# Antibody Fv design against a bacterial N-acetyltransferase

The target was a bacterial N-acetyltransferase, or possibly one domain of it.

Target sequence: MEIKRGDYWLTDQKEKMDLSVIHSLLTSVYWAEGRSFETVKLSVENSYCLALFHKTQQIGFARVITDYCTLAYLCDVFILPQFQGQGLGKWLIQNVLNSDRLKAVQKFMLATGDAHGLYAQFGFGRLKHPEIYMELKK

Starting Fv: VH: EVQLQQSGAELVRAGSSVKMSCKASGYELTGRPINWVKQRPGQGLEWIGYIHPYDGSAKYNEKFKGKTTLTVDKSSSTAYMQLRSLTSEDSAVYFCARFPELGIGPNDDYWGQGTTLTVSS VL: DISMTQGTSSLSARLGDRVTISCRASQDIFPFLNWYQQKPDGTVSLLIYYAPVLQSGVPSRFSGSGSGTDYSLTISTLEQEDIATYFCQQLRRSPYTFGGGTKLEIK

This is the structural model for those sequences.
Amino acid sequence: MEIKRGDYWLTDQKEKMDLSVIHSLLTSVYWAEGRSFETVKLSVENSYCLALFHKTQQIGFARVITDYCTLAYLCDVFILPQFQGQGLGKWLIQNVLNSDRLKAVQKFMLATGDAHGLYAQFGFGRLKHPEIYMELKK
Amino acid sequence: EVQLQQSGAELVRAGSSVKMSCKASGYELTGRPINWVKQRPGQGLEWIGYIHPYDGSAKYNEKFKGKTTLTVDKSSSTAYMQLRSLTSEDSAVYFCARFPELGIGPNDDYWGQGTTLTVSS
Amino acid sequence: DISMTQGTSSLSARLGDRVTISCRASQDIFPFLNWYQQKPDGTVSLLIYYAPVLQSGVPSRFSGSGSGTDYSLTISTLEQEDIATYFCQQLRRSPYTFGGGTKLEIK
């Protein structure tokens, strides 16, 4: 998939993604700090990903952990701040949710610290039953 | 808008402990780390660490491990920093702050007004 | 640890001057460079983040530039309220280190 809007374009073709840029930018945030290049590479290989470019520069990214047919977990979403405020975030998320690869998925989940208003525009809401979810930290 | 309101100035004796607070107003203290920064009189800024308000996980500058403990009370939207075994080197202004973070939404980052700690001998 | 060096600890300029404050990192931190202003009363606020991005509400006379290890904060036309100390900070990797600060004064 490749979709254009002026000098901006989206691709899900992993060979066009800049793993070094993805690694460098992700490891600046607390949830991904210390993540190795090999972990980033494997996570990209084993997930559905969408990359955002301006001309030849990768400026944004989104990753979906999924089996393509039941559940999708949206994570590792960013756009470089100098490119924000132009509707590119909404465009990125819209194209993740509307991807033909994910059309069979029945449930999308995510965690966000500060973007609830943005994701609510796409129909994300709070968990109806948060009490049934459990986690194990190793 | 989000504001970080810090507790008032403290005068404490050397060897004791102090606990200062940083309360978020306008929003619940969730979603992004609260950072703490030290500034000695007439000097620069030094990062102490952060605490994530949702799960209480913390990361410390190695220089401040053993000196500081960061905690959070999610129900009151308040982060805390405790300093132990106080010396004159701990006399400083301490800030809490939210730093810019890579993401998809706007950055509304704030610094608290600072808490002045004076350690007397 | 990534060390941050500001080229001068103090700088004097006249009202209306173009002022540039430099900051150097010990390794590549692009784009994770912020600029903060500390007013004489001690108040700290964000001016510029992620190298060139102007924080909301900050006057357009402020701008940030740079990449790799070398960064600059520019005030195009110095005003009285710009008298402050300016700090750079890297967010590339913890510990999140600050430059030593540049105190800006009126000649």

The site joined helices and loops, chiefly around target residues 24–33, 77–93 and 114–118. The starting heavy chain placed Leu102, Gly103 and Ile104 against a largely hydrophobic patch, while the light chain lay along target Ser24 to Ser28, Pro81 and Gln82. Numbering is sequential along each chain, not by an antibody scheme.

All structures and binding outcomes here were predicted computationally, and none was measured.

## 1. Heavy-chain Glu101, light-chain Pro31 and Arg92

This variant put phenylalanine in place of heavy-chain Glu101, which rested on target Val29. The light chain took valine in place of Pro31, which contacted target Leu25, and glutamine in place of Arg92, which hydrogen-bonded to target Thr27.

Per the model, these mutations probably lowered affinity sharply, and the starting design remained the running best. The complex could not be modelled reliably, so the cause was unclear.

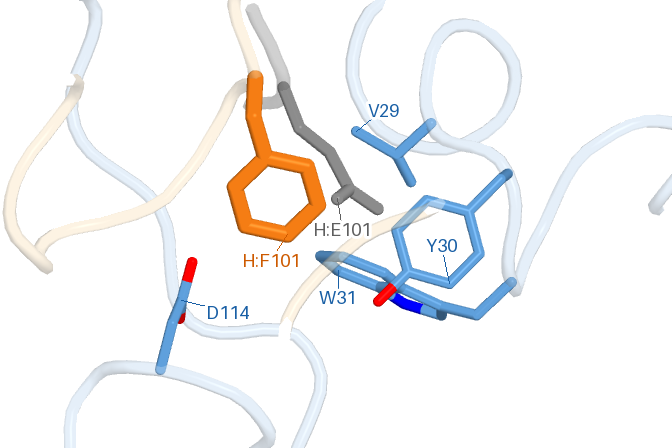
Phenylalanine in place of heavy-chain Glu101, with target Val29, Tyr30, Trp31 and Asp114; old side chains are gray, new ones orange and target residues blue. These views use one predicted model apiece and draw its polar contacts as dashes; the text follows the consensus of the predictions, so the two can differ.

## 2. Heavy-chain His52

Leucine went in place of heavy-chain His52, which lay against target Tyr30 and hydrogen-bonded to it.

The variant was predicted to bind more tightly and became the running best. Leucine kept the packing without the hydrogen bond, suggesting that nonpolar contact mattered more beside this aromatic ring. The gain came even though heavy-chain Asp55 lost its salt bridge to target Lys137 and heavy-chain Glu101 left target Val29.

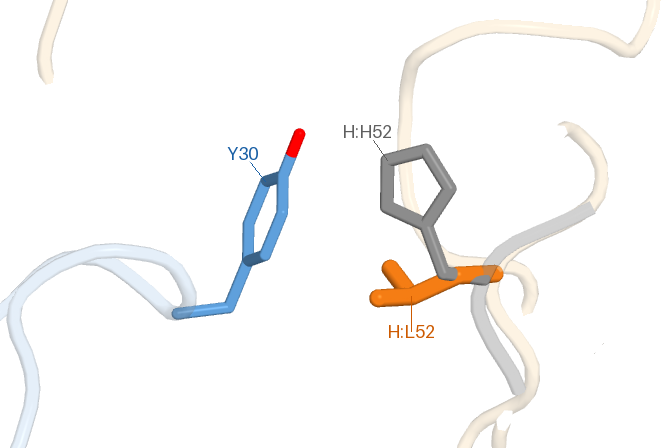
Leucine in place of heavy-chain His52, with target Tyr30.

## 3. Heavy-chain Gly105 and light-chain Pro52

Glutamate went in place of heavy-chain Gly105, and asparagine in place of light-chain Pro52. The old residues only grazed target Gln84 and Gln82, respectively.

Checked in silico, the pair looked like an upgrade and was carried forward. Glu105 packed against target Leu118, and Asn52 hydrogen-bonded to Gln82. Heavy-chain Pro106 settled against target Gln84 and Gly85 and the Asp55 salt bridge returned, though heavy-chain Leu102 lost contact with target Leu80. Turning marginal contacts into fuller ones probably helped, but neither mutation was tested alone.

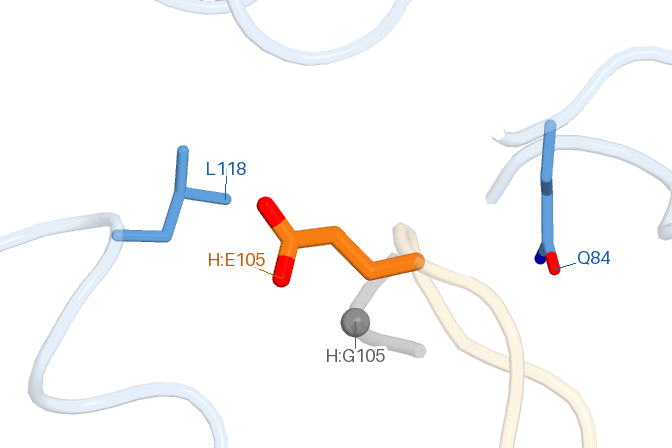
Glutamate in place of heavy-chain Gly105, with target Gln84 and Leu118.

## 4. Heavy-chain Glu28

Glycine went in place of heavy-chain Glu28, which brushed target Gly113 and His116.

The mutation was predicted to be affinity-neutral and was not kept. Glycine made no lasting contact, while nearby heavy-chain Thr30 came to rest on target Asp114. The glutamate apparently contributed little.

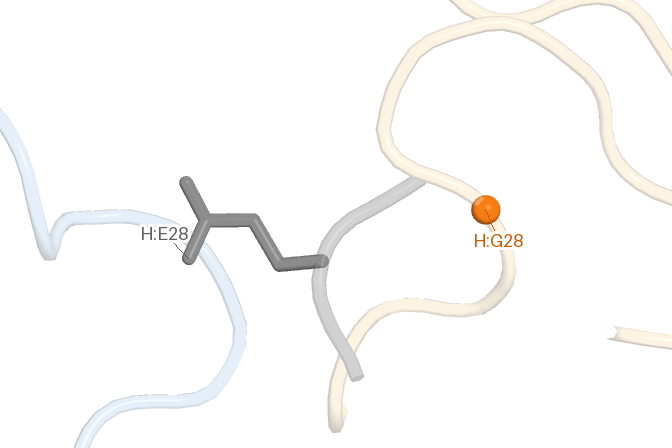
Glycine in place of heavy-chain Glu28, with the old binder laid onto the new pose and no target residue close enough to draw.

## 5. Light-chain Tyr49, Arg92 and Tyr96

The light chain took aspartate in place of Tyr49, serine in place of Arg92 and phenylalanine in place of Tyr96. Tyr49 had packed against target Pro81, Arg92 had hydrogen-bonded to target Thr27 and the Ser24 backbone, and Tyr96 had skimmed target Ser28 and Glu33.

Per the model, affinity probably fell steeply, so the running best stood. Asp49 and Ser92 hardly reached the target, Phe96 had no stable contact, and light-chain Asn52 lost its hydrogen bond. New contacts elsewhere evidently did not compensate for shortening the side chains at 49 and 92, though the blame could not be divided.

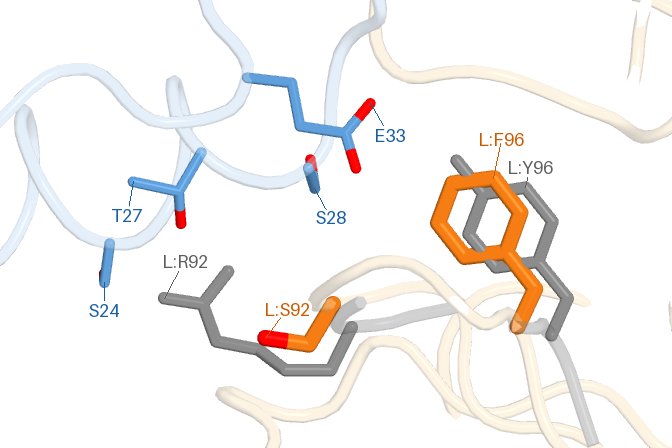
Serine in place of light-chain Arg92 and phenylalanine in place of Tyr96, with target Ser24, Thr27, Ser28 and Glu33.

## 6. Heavy-chain Tyr54, light-chain Ala51 and Leu91

Arginine went in place of heavy-chain Tyr54, threonine in place of light-chain Ala51 and serine in place of light-chain Leu91. The first two had no consistent target contact, and Leu91 just reached target Ser28.

The variant was predicted to bind more tightly and became the running best. Arg54 brushed target Tyr30, Thr51 stayed clear of the target, and Ser91 still only grazed Ser28. These contacts did not explain the gain.

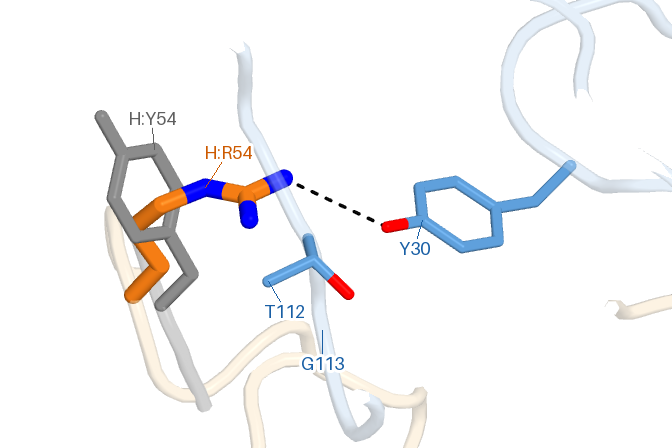
Arginine in place of heavy-chain Tyr54, with target Tyr30, Thr112 and Gly113.

## 7. Heavy-chain Ile104 and light-chain Val53

Tryptophan went in place of heavy-chain Ile104, which sat among target Val77, Ile79, Gly89, Ile93 and Leu118. Serine went in place of light-chain Val53, which covered target Pro81 and Gln82.

In silico this looked like a large downgrade, and it was dropped. Tryptophan kept those neighbours, added target Phe78, Lys90 and Tyr119, and hydrogen-bonded to Tyr119, while serine retained only faint contact. The larger ring may have strained the pocket, or the loss of valine's packing may have outweighed the additions.

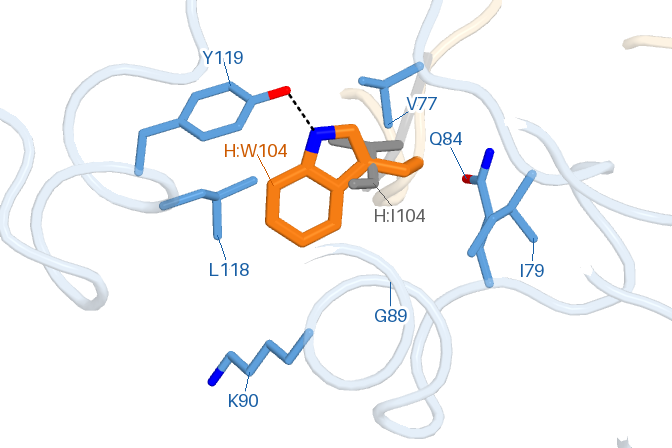
Tryptophan in place of heavy-chain Ile104, with target Val77, Ile79, Gln84, Gly89, Lys90, Leu118 and Tyr119.

## 8. Heavy-chain Tyr50 and Gly103, light-chain Val53

The heavy chain took methionine in place of both Tyr50, which lay on target Tyr30, and Gly103, whose backbone hydrogen-bonded to target Ile79 and Gln84. Lysine went in place of light-chain Val53, beside target Pro81 and Gln82.

The set was predicted to be strongly affinity-reducing and was discarded. Met50 still met Tyr30, Met103 kept the backbone bonds and reached target Asp114, and Lys53 lost Gln82. Crowding at 103 or poorer packing at 50 or 53 could have been responsible.

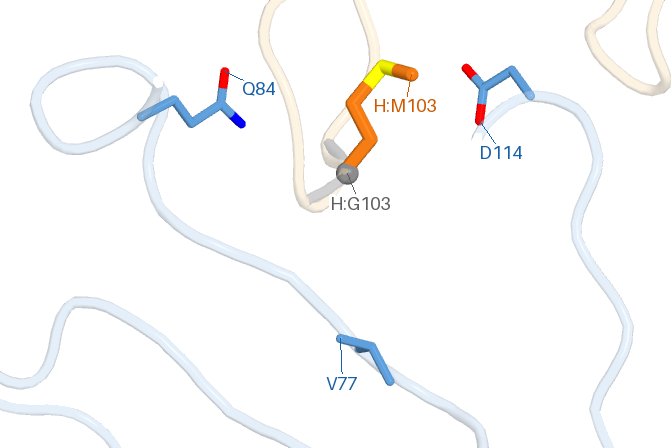
Methionine in place of heavy-chain Gly103, with target Val77, Gln84 and Asp114.

## 9. Heavy-chain Glu28 and Ile34

The heavy chain took glycine in place of Glu28, which grazed target His116, and leucine in place of Ile34, which had no regular target contact.

Per the model, affinity probably did not change, and the running best stayed. Neither new residue engaged the target, consistent with both positions being peripheral to binding.

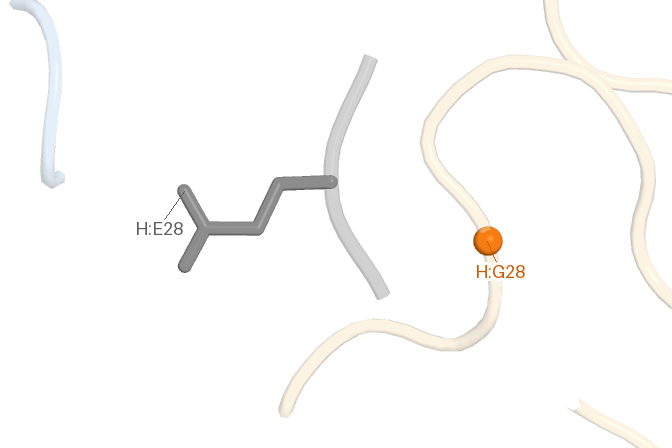
Glycine in place of heavy-chain Glu28, with the old binder overlaid on the new pose and no target residue near enough to show.

## 10. Heavy-chain Tyr50 and light-chain Ser94

Phenylalanine went in place of heavy-chain Tyr50, against target Tyr30. Glutamate went in place of light-chain Ser94, which hydrogen-bonded to target Glu33 through its backbone and side chain.

The variant was predicted to bind more loosely than the running best and was set aside. Phe50 preserved the ring contact, but Glu94 lost the hydrogen bonds and brought a negative charge close to Glu33. Repulsion was the likelier cause, although it was not isolated.

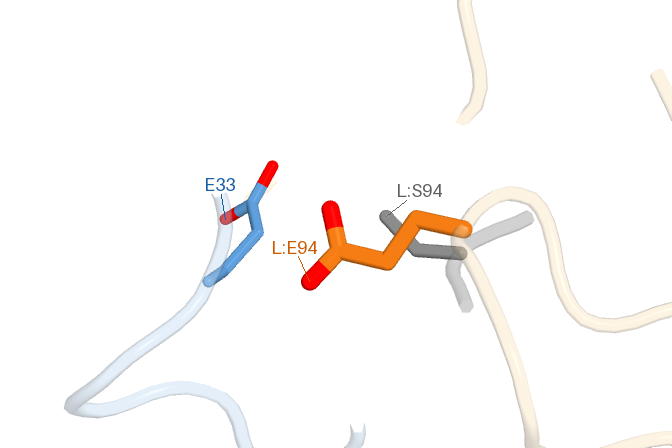
Glutamate in place of light-chain Ser94, with target Glu33.

## 11. Light-chain Ser94

Threonine alone went in place of light-chain Ser94, the hydrogen-bonding partner of target Glu33.

Checked in silico, it looked like a wash, so serine stayed. Threonine kept the bonds and added packing against Glu33, suggesting that its extra methyl group fitted but offered little.

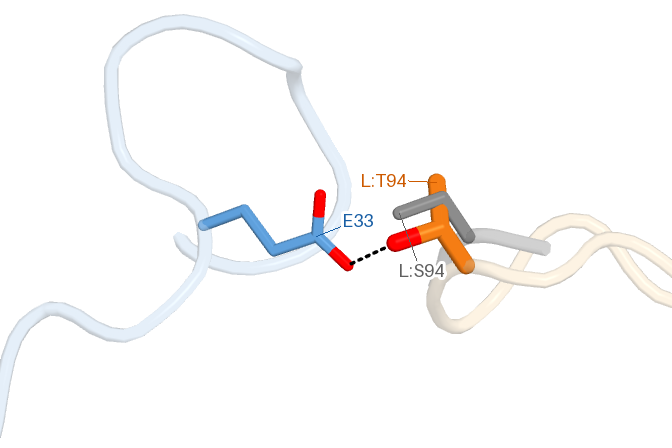
Threonine in place of light-chain Ser94, with target Glu33.

## 12. Heavy-chain Arg98, light-chain Phe32 and Arg92

Tyrosine went in place of heavy-chain Arg98, which skimmed target Asp114. The light chain took aspartate in place of Phe32, which covered target Leu25 and Ser28, and phenylalanine in place of Arg92, which hydrogen-bonded to target Thr27.

The combination was predicted to reduce affinity and was not kept. Tyr98 made no stable contact, Asp32 only brushed Ser28, and Phe92 traded the hydrogen bond for packing on target Ser24 and Ser28. Losing the aromatic cover on Leu25 and the bond to Thr27 may both have hurt.

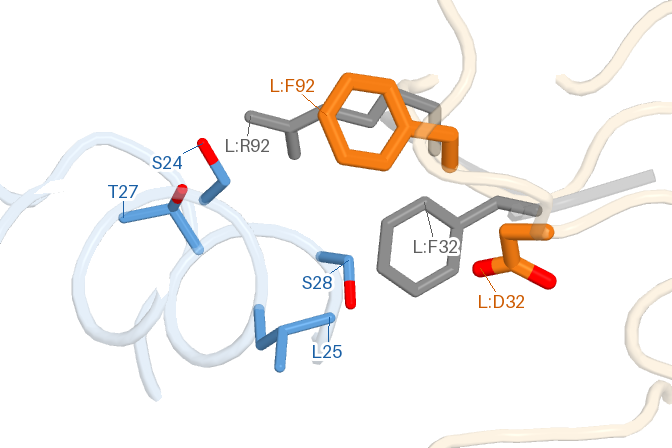
Phenylalanine in place of light-chain Arg92 and aspartate in place of Phe32, with target Ser24, Leu25, Thr27 and Ser28.

## 13. Heavy-chain Glu28 and Gly103

The heavy chain took glutamine in place of Glu28, at the edge of target His116, and phenylalanine in place of Gly103, backbone-bonded to target Ile79 and Gln84.

Per the model, affinity probably fell, leaving the running best unchanged. Gln28 did not engage the target. Phe103 kept the backbone bonds and reached target Asp114 and Ala115, but heavy-chain Ile104 lost Ile79. Since position 28 had tolerated glycine, bulk at 103 was the likelier problem.

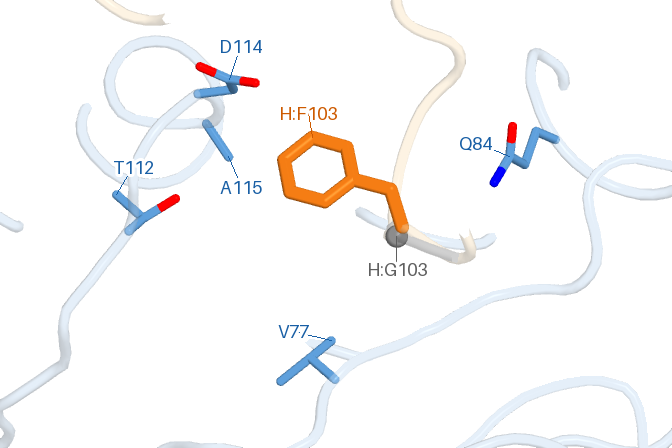
Phenylalanine in place of heavy-chain Gly103, with target Val77, Gln84, Thr112, Asp114 and Ala115.

## 14. Heavy-chain Glu28 and Leu29, light-chain Ser94

The heavy chain took glycine in place of Glu28, which grazed target His116, and valine in place of Leu29, which had no persistent contact. Threonine went in place of light-chain Ser94, bonded to target Glu33.

Predicted binding was about the same as for the running best, which stayed. None of the new residues held a target contact, even Thr94, suggesting that the hydrogen bonds from 94 were dispensable.

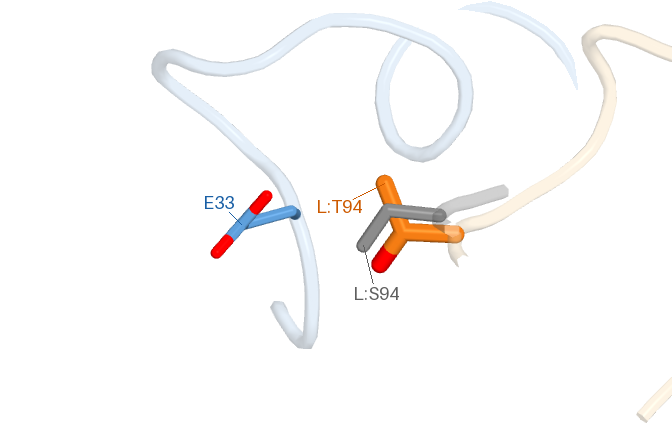
Threonine in place of light-chain Ser94, shown with target Glu33.

## The final design and what the target wants

Variant 6 was the best overall, with a confidently modelled interface and far better predicted binding than the start. It carried heavy-chain Leu52, Arg54 and Glu105 and light-chain Thr51, Asn52 and Ser91.

Final Fv: VH: EVQLQQSGAELVRAGSSVKMSCKASGYELTGRPINWVKQRPGQGLEWIGYILPRDGSAKYNEKFKGKTTLTVDKSSSTAYMQLRSLTSEDSAVYFCARFPELGIEPNDDYWGQGTTLTVSS VL: DISMTQGTSSLSARLGDRVTISCRASQDIFPFLNWYQQKPDGTVSLLIYYTNVLQSGVPSRFSGSGSGTDYSLTISTLEQEDIATYFCQQSRRSPYTFGGGTKLEIK

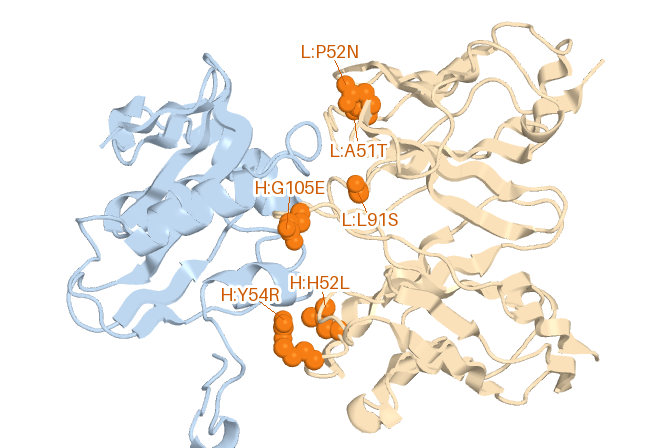
The whole final complex, with the target pale blue, the binder pale orange and side chains that differ from the start as orange spheres.

In the heavy chain, the predictions favored a compact hydrophobic core: Leu102 against target Leu25 and Phe78, glycine at 103 bonding through its backbone, and Ile104 in the pocket between target Val77 and Leu118. Glu105 and Pro106 extended that contact. Target Tyr30 suited leucine at heavy-chain 52, the only gain traced to a single mutation, alongside Tyr50. Heavy-chain Arg32 and Lys59 paired with target Asp114 and Glu33 but were never varied.

In the light chain, the predictions favored aromatics at 32 and 49 over target Leu25 and Pro81, valine at 53, and hydrogen bonds from Asn52 to target Gln82 and from Arg92 to target Thr27. Serine and threonine served equally at 94.

They disfavored bulk at heavy-chain 103 or 104, acids at light-chain 32, 49 or 94, and replacing light-chain Val53 or Arg92, though each warning came from variants with several mutations. The mutations tried at heavy-chain 28, 29 and 34 offered no predicted gain.